# Substitutions in a minibinder against L-lysine 6-dehydrogenase

The target was L-lysine 6-dehydrogenase from a bacterium of the Terrabacteria group, possibly a single domain of the enzyme.

Target sequence: MTEGERTMKVLVLGAGLMGKEAARDLVQSQDVEAVTLADVDLAKAEQTVRQLHSKKLAAVRVDAGDPQQLAAAMQGHDVVVNALFYRFNETVAKTAIETGVHSVDLGGHIGHITDRVLELHEQAQAAGVTIIPTLASHPE

The binder was a three-helix miniprotein of 66 residues.

Starting sequence: QRRVNAEAAERLRIALLRLAEGGDEPPVLTPLERIALRFELTYYRRLRRPDETVDEFLERVRRARQ

Predicted complex (target, then binder):
Amino acid sequence: MTEGERTMKVLVLGAGLMGKEAARDLVQSQDVEAVTLADVDLAKAEQTVRQLHSKKLAAVRVDAGDPQQLAAAMQGHDVVVNALFYRFNETVAKTAIETGVHSVDLGGHIGHITDRVLELHEQAQAAGVTIIPTLASHPE
Amino acid sequence: QRRVNAEAAERLRIALLRLAEGGDEPPVLTPLERIALRFELTYYRRLRRPDETVDEFLERVRRARQ
Repeated sequence: MTEGERTMKVLVLGAGLMGKEAARDLVQSQDVEAVTLADVDLAKAEQTVRQLHSKKLAAVRVDAGDPQQLAAAMQGHDVVVNALFYRFNETVAKTAIETGVHSVDLGGHIGHITDRVLELHEQAQAAGVTIIPTLASHPE
Repeated sequence: QRRVNAEAAERLRIALLRLAEGGDEPPVLTPLERIALRFELTYYRRLRRPDETVDEFLERVRRARQ
């Protein structure tokens, strides 16, 4: 079955400009049944929830620097969309593999960080988890 | 494996170019790829300069991250 009619539960990490706009767009998608917007500053995420008035959208507090919080936040979601700074890309991707959650990020080409994320693609494939490289990602 | 990732990135680039020109989202993408494309397009629309092409935008972001 190449594509089911299953809708997805999406976790968006980061309630800054990019995460806020991602949440705005995702709640309109027929592929998406629920969006959880996470930030270490819960008030920022809650402001977006109030502004968008969508039944699909909820806010949570997550410190992405704490692997246990990050893993807990991923539970129950199908996809994590990483709208944090690129230095979190490796941590988010590793945690997504561990929890069985697909991940999408904007990537970034910064030496050893990019190489480590590319090495994770093999681990993700073995675990049945997809890490989607975006157009801003430039693996070499 | 690296070839598969490159193919996915190329499909997303083509889809982004079509949407930037006012076209519809390509029907051949999986649901996960459509979510990734929506996120990429959100980034492009918010950060591109007026008159900047998709390719120029991607090159600028690539240089800034080096």

The site centred on a hydrophobic surface formed by target strand residues V79, V81, V104 and I132. It was bordered by a target helix bearing M18, E21 and D25, and by loops bearing L106 and L135. Binder helix 2 lay across this surface, while the binder's N-terminal loop reached target H121 and Q125.

All structures, and all effects on binding, were computed rather than measured. Each mutant was made from the best design so far and compared with it, and substitutions were carried forward only when the mutant ranked better.

## R38->E

R38->E was expected to leave affinity about unchanged. In helix 2, the arginine had formed a salt bridge with target D25, hydrogen-bonded to its backbone and rested against target S29. Glutamate only grazed this region, but binder T42 gained a hydrogen bond to target D25, which may have compensated.

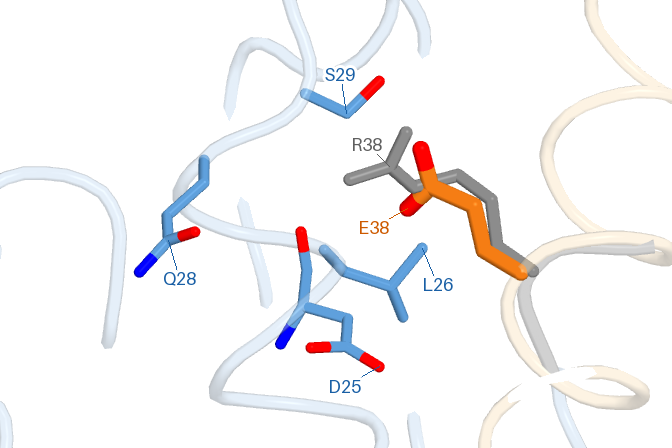
R38->E, with the old side chain in gray, the new one in orange and target D25, L26, Q28 and S29 in blue. Dashes in these pictures mark polar contacts in a single prediction; the discussion ignores those that don't recur across predictions.

## N5->F and E40->D

The mutant combining N5->F and E40->D ranked worse. Binder N5, in the N-terminal loop, had hydrogen-bonded to target H121, and binder E40, in helix 2, to the backbone of target L135. Phenylalanine cannot make such a side-chain bond and aspartate has a shorter reach, but the mutant could not be placed reliably, and neither substitution could be blamed alone.

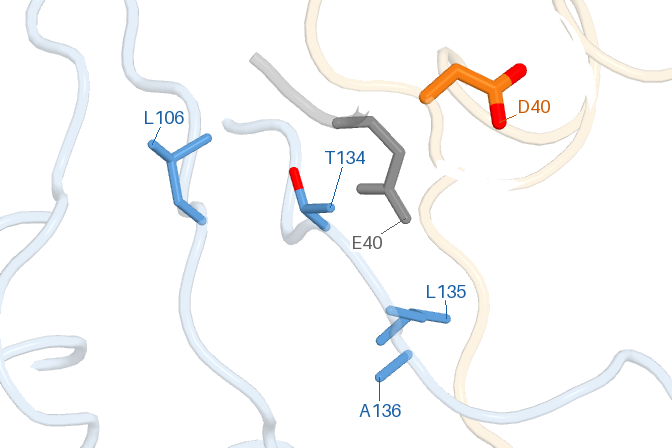
E40->D beside target L106, T134, L135 and A136.

## R38->L

R38->L was expected to reduce affinity. Leucine could not reproduce arginine's polar bonds to target D25, and no dependable binding mode emerged. Since glutamate had been tolerated, this position probably needed a polar side chain more than the salt bridge itself.

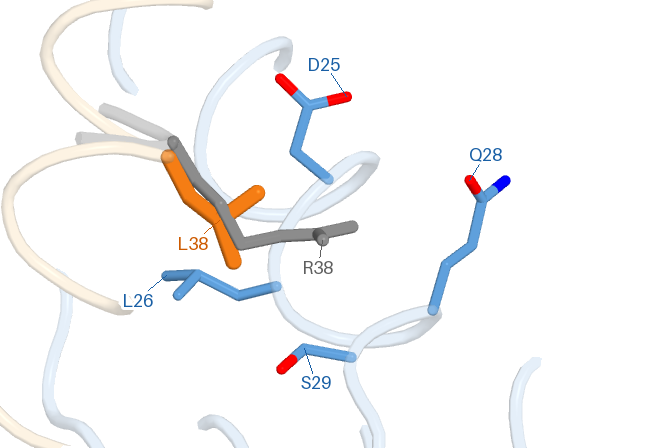
R38->L near target D25, L26, Q28 and S29.

## I35->M

I35->M was inferior by the score. The isoleucine, in helix 2, had nestled among target M8, L26 and V32, whereas the mutant's placement was uncertain. Methionine is also hydrophobic, so the compact, branched shape of isoleucine may have been what suited this patch.

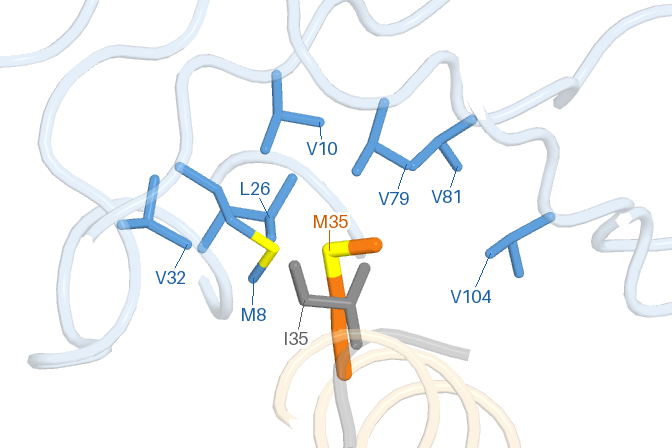
I35->M among target residues including M8, L26, V32 and V79.

## L17->R

L17->R was expected to enhance affinity and was carried forward. Neither side chain at this helix 1 position touched the target consistently, so contacts did not explain the gain.

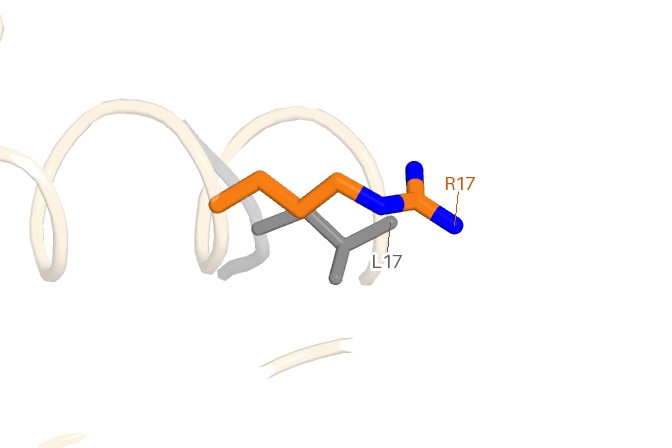
Binder L17->R, with no target residue near enough to be drawn.

## E33->V and A64->L

Together, E33->V and A64->L ranked far worse. Binder E33, in helix 2, had only brushed target I132, and binder A64, in the C-terminal loop, had made no lasting contact. The mutant's position on the target was unresolved, and these sparse contacts accounted for neither the size nor the source of the loss.

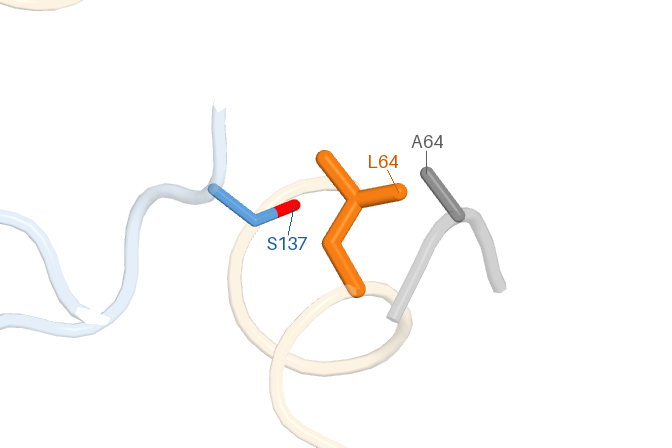
A64->L near target S137, with the mutant laid onto the earlier design's pose.

## F39->P with R17

The F39->P mutant was expected to be a far weaker binder. From the middle of helix 2, the phenylalanine had reached target A22, V81, N82, A83, D105 and L106. No trustworthy complex was obtained with proline, which is much smaller and lacks the backbone NH that stabilizes a helix. Lost packing and a distorted helix were both plausible causes in this design.

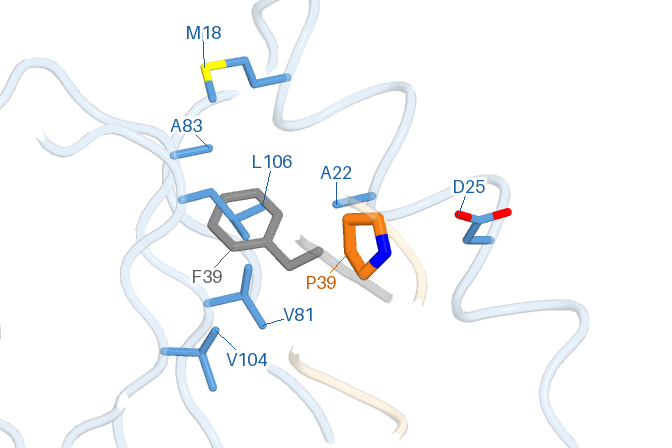
F39->P among target residues including A22, V81, A83 and L106.

## E40->M

E40->M was superior by the score and joined R17 in the best design so far. Methionine lay against target T134 and L135, as glutamate had, and binder R65 gained contacts with target Y86 and A136. A long, uncharged side chain probably suited the neighbouring leucine better than a carboxylate, which is costly to remove from water.

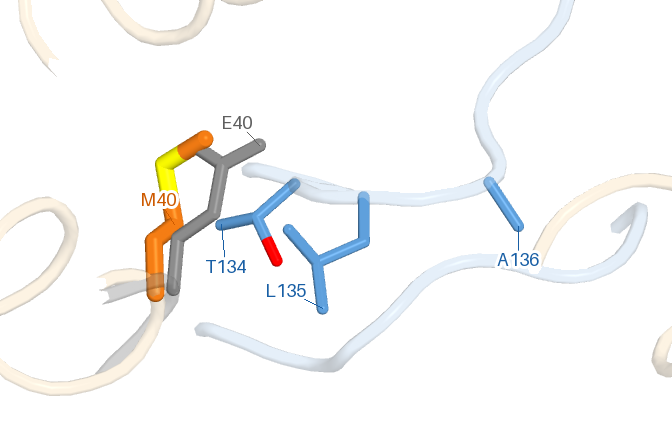
E40->M beside target T134, L135 and A136.

## F39->P with R17 and M40

On this background, F39->P ranked far worse. Proline touched target A22, L26 and L106 but lacked the ring's reach to target V81, N82, A83 and D105. The binder shifted, bringing its I35 against target V79, while its M40 lost target T134 and its Y43 lost target L106 and L135. The new contacts apparently did not repay those given up.

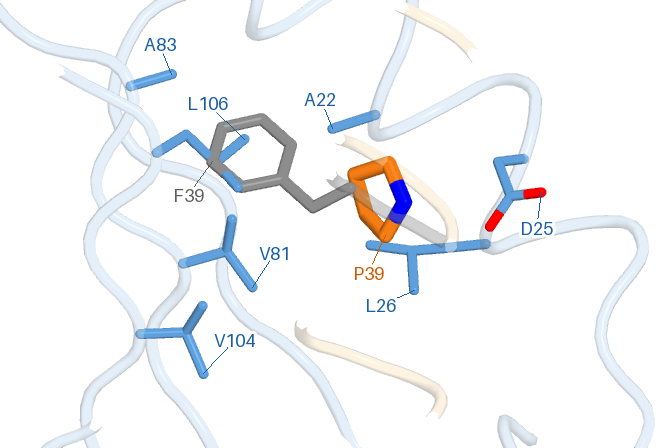
F39->P with target residues including A22, L26, V81 and L106.

## Q1->G

Q1->G was comparable by the score. The N-terminal glutamine had leaned on target Q125, whereas glycine made no persistent contact, and binder R2 also parted from target L118. These contacts at the chain's tip seemed to contribute little.

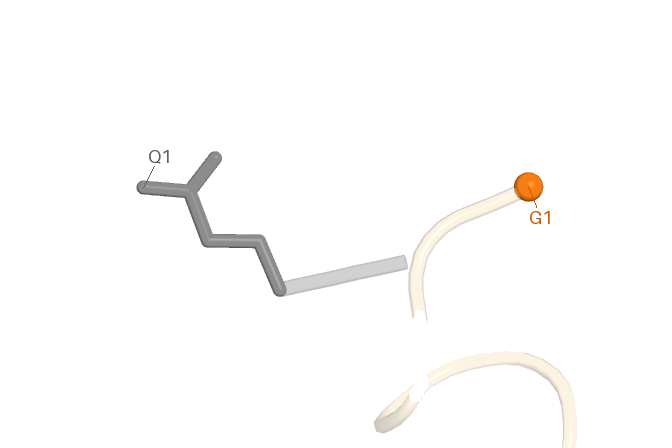
Q1->G, with the old binder laid onto the new pose and no target residue near enough to be drawn.

## R13->N

R13->N was expected to reduce affinity. From helix 1, arginine had hydrogen-bonded to target S137, while asparagine merely skimmed target T134 and was probably too short to span the gap. Binder Q1 and R65 also lost contacts at the two ends of the chain.

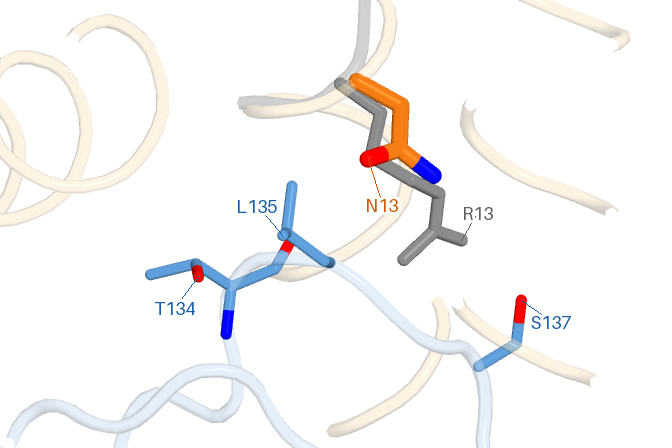
R13->N near target T134, L135 and S137.

## I35->E and R38->H

The mutant with I35->E and R38->H was far inferior by the score. It introduced a charge where isoleucine had met hydrophobic target M8, L26 and V32, and removed the arginine paired with target D25. Burying a charge was a plausible penalty, but the complex could not be modelled with confidence and the two effects were not separated.

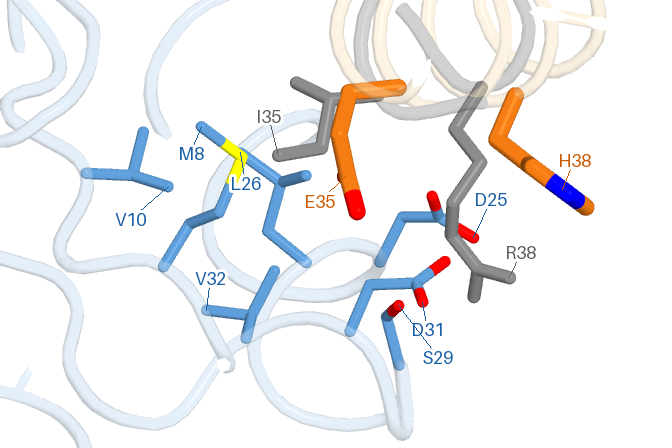
I35->E and R38->H near target M8, D25, L26 and V32, with the mutant laid onto the earlier design's pose.

## Y43->F and L47->M

Y43->F with L47->M, both in helix 2, ranked about the same. Phenylalanine kept tyrosine's contacts with target M18, L106 and L135, suggesting that the hydroxyl group was dispensable. Binder position 47 did not engage the target steadily with either side chain.

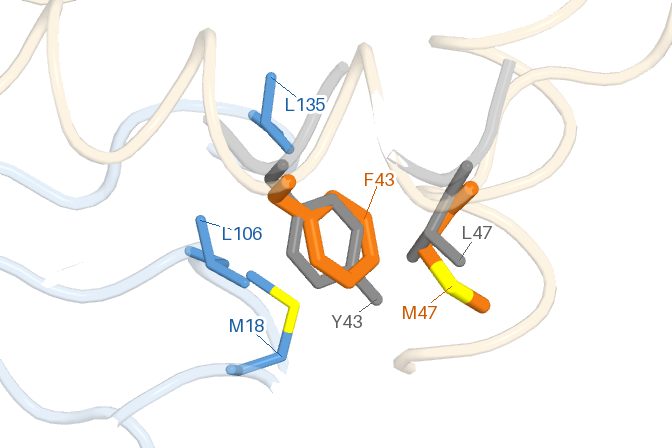
Y43->F and L47->M with target M18, L106 and L135.

## V61->L

V61->L was expected to preserve affinity. Both side chains at this helix 3 position touched target L135. Binder M40 and Y43 lost contact with that leucine while binder F39 gained target V104, so the extra bulk seemed to redistribute packing without improving it.

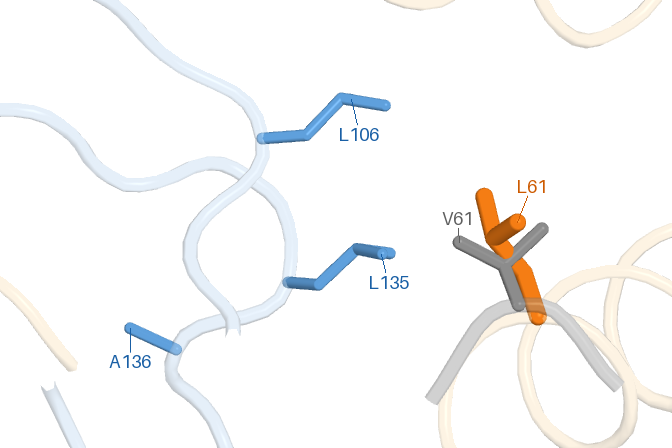
V61->L near target L106, L135 and A136.

## V28->D and Y43->A

The mutant with V28->D and Y43->A was expected to be a stronger binder, and both substitutions were kept. Binder position 28, in a loop, had no stable target contact before or after. Alanine at 43 retained target M18 and L106 but lost L135, while binder F39 and L47 both gained target M18. Removing the bulky ring may have let helix 2 settle closer, although neither substitution was tested alone.

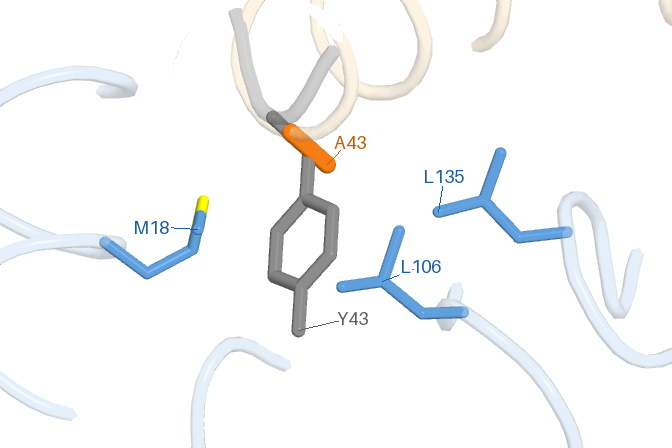
Y43->A beside target M18, L106 and L135.

## Q1->R

Q1->R ranked level with the best design so far. Glutamine had by then only a marginal contact with target Q125, and arginine found no regular partner. As with glycine, the identity of the first residue appeared unimportant.

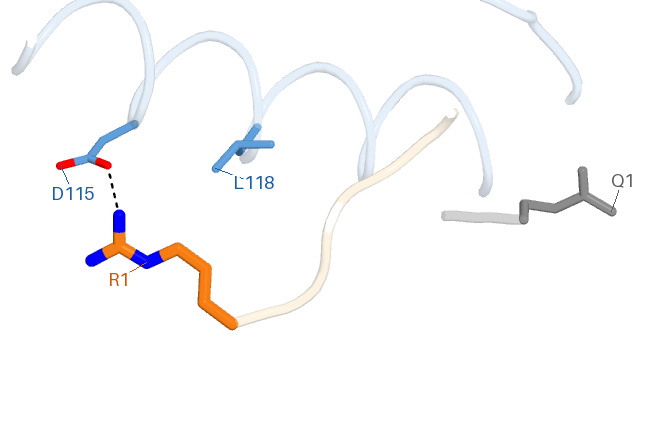
Q1->R with target D115 and L118, the old binder being laid onto the new pose.

## F39->P with R17, D28, M40 and A43

Here F39->P was expected to enhance affinity and was retained. Proline sat against target A22, D25 and L26, giving up the ring's contacts with target M18, V81, L106 and their neighbours. The binder moved, so that its R38 lost its bonds to target D25 while its R3 gained target A124, Q125 and G128.

Only V28->D and Y43->A distinguished this mutant from the previous proline mutant, which had ranked far worse than its parent. One possible reading was that the small A43 allowed a fit that tyrosine had obstructed, though D28 could also have contributed.

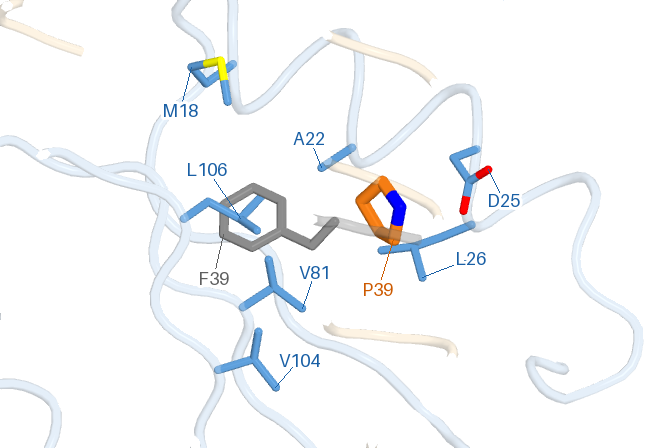
F39->P among target residues including M18, A22, D25 and L26.

## The best design and what this target wants

The best design overall carried L17->R, V28->D, F39->P, E40->M and Y43->A. It ranked far better than the start, and its interface was predicted with confidence.

Final sequence: QRRVNAEAAERLRIALRRLAEGGDEPPDLTPLERIALRPMLTAYRRLRRPDETVDEFLERVRRARQ

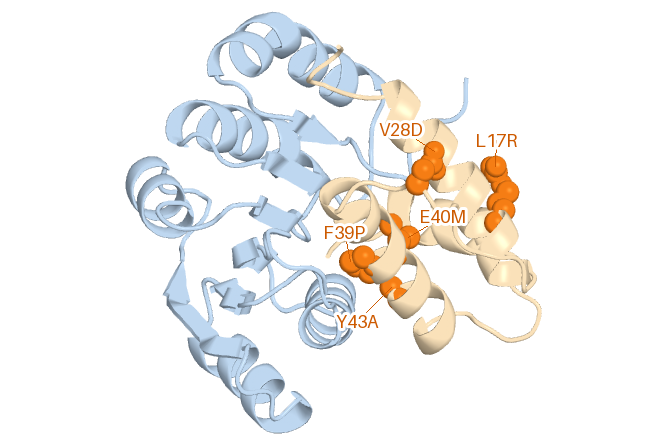
The whole final complex, with the target in pale blue, the binder in pale orange and side chains that differ from the start as orange spheres.

The predictions favored a hydrophobic face on helix 2. Binder L32 and A36 covered target V104 and I132, branched I35 met target L26, V32 and V79, and uncharged M40 reached target M18, L106 and L135. Small side chains served at binder positions 39 and 43, but conditionally: proline was preferred at 39 only once D28 and A43 were present, and phenylalanine was far superior before that.

Around this core, the predictions favored polar partners. Binder R13 bonded to target S137, and binder R34 and R46 paired with target D31 and E21, although those two were never varied. The binder's N-terminal loop added backbone hydrogen bonds to target I131, and helix 3 contributed hydrophobic packing through L58 and V61. Binder position 1 was permissive, and arginine was preferred at 17 for reasons the contacts did not reveal.

The predictions argued against asparagine at binder position 13, methionine at 35 and leucine at 38. They also disfavored N5->F with E40->D, E33->V with A64->L, and I35->E with R38->H, each judged only as a pair.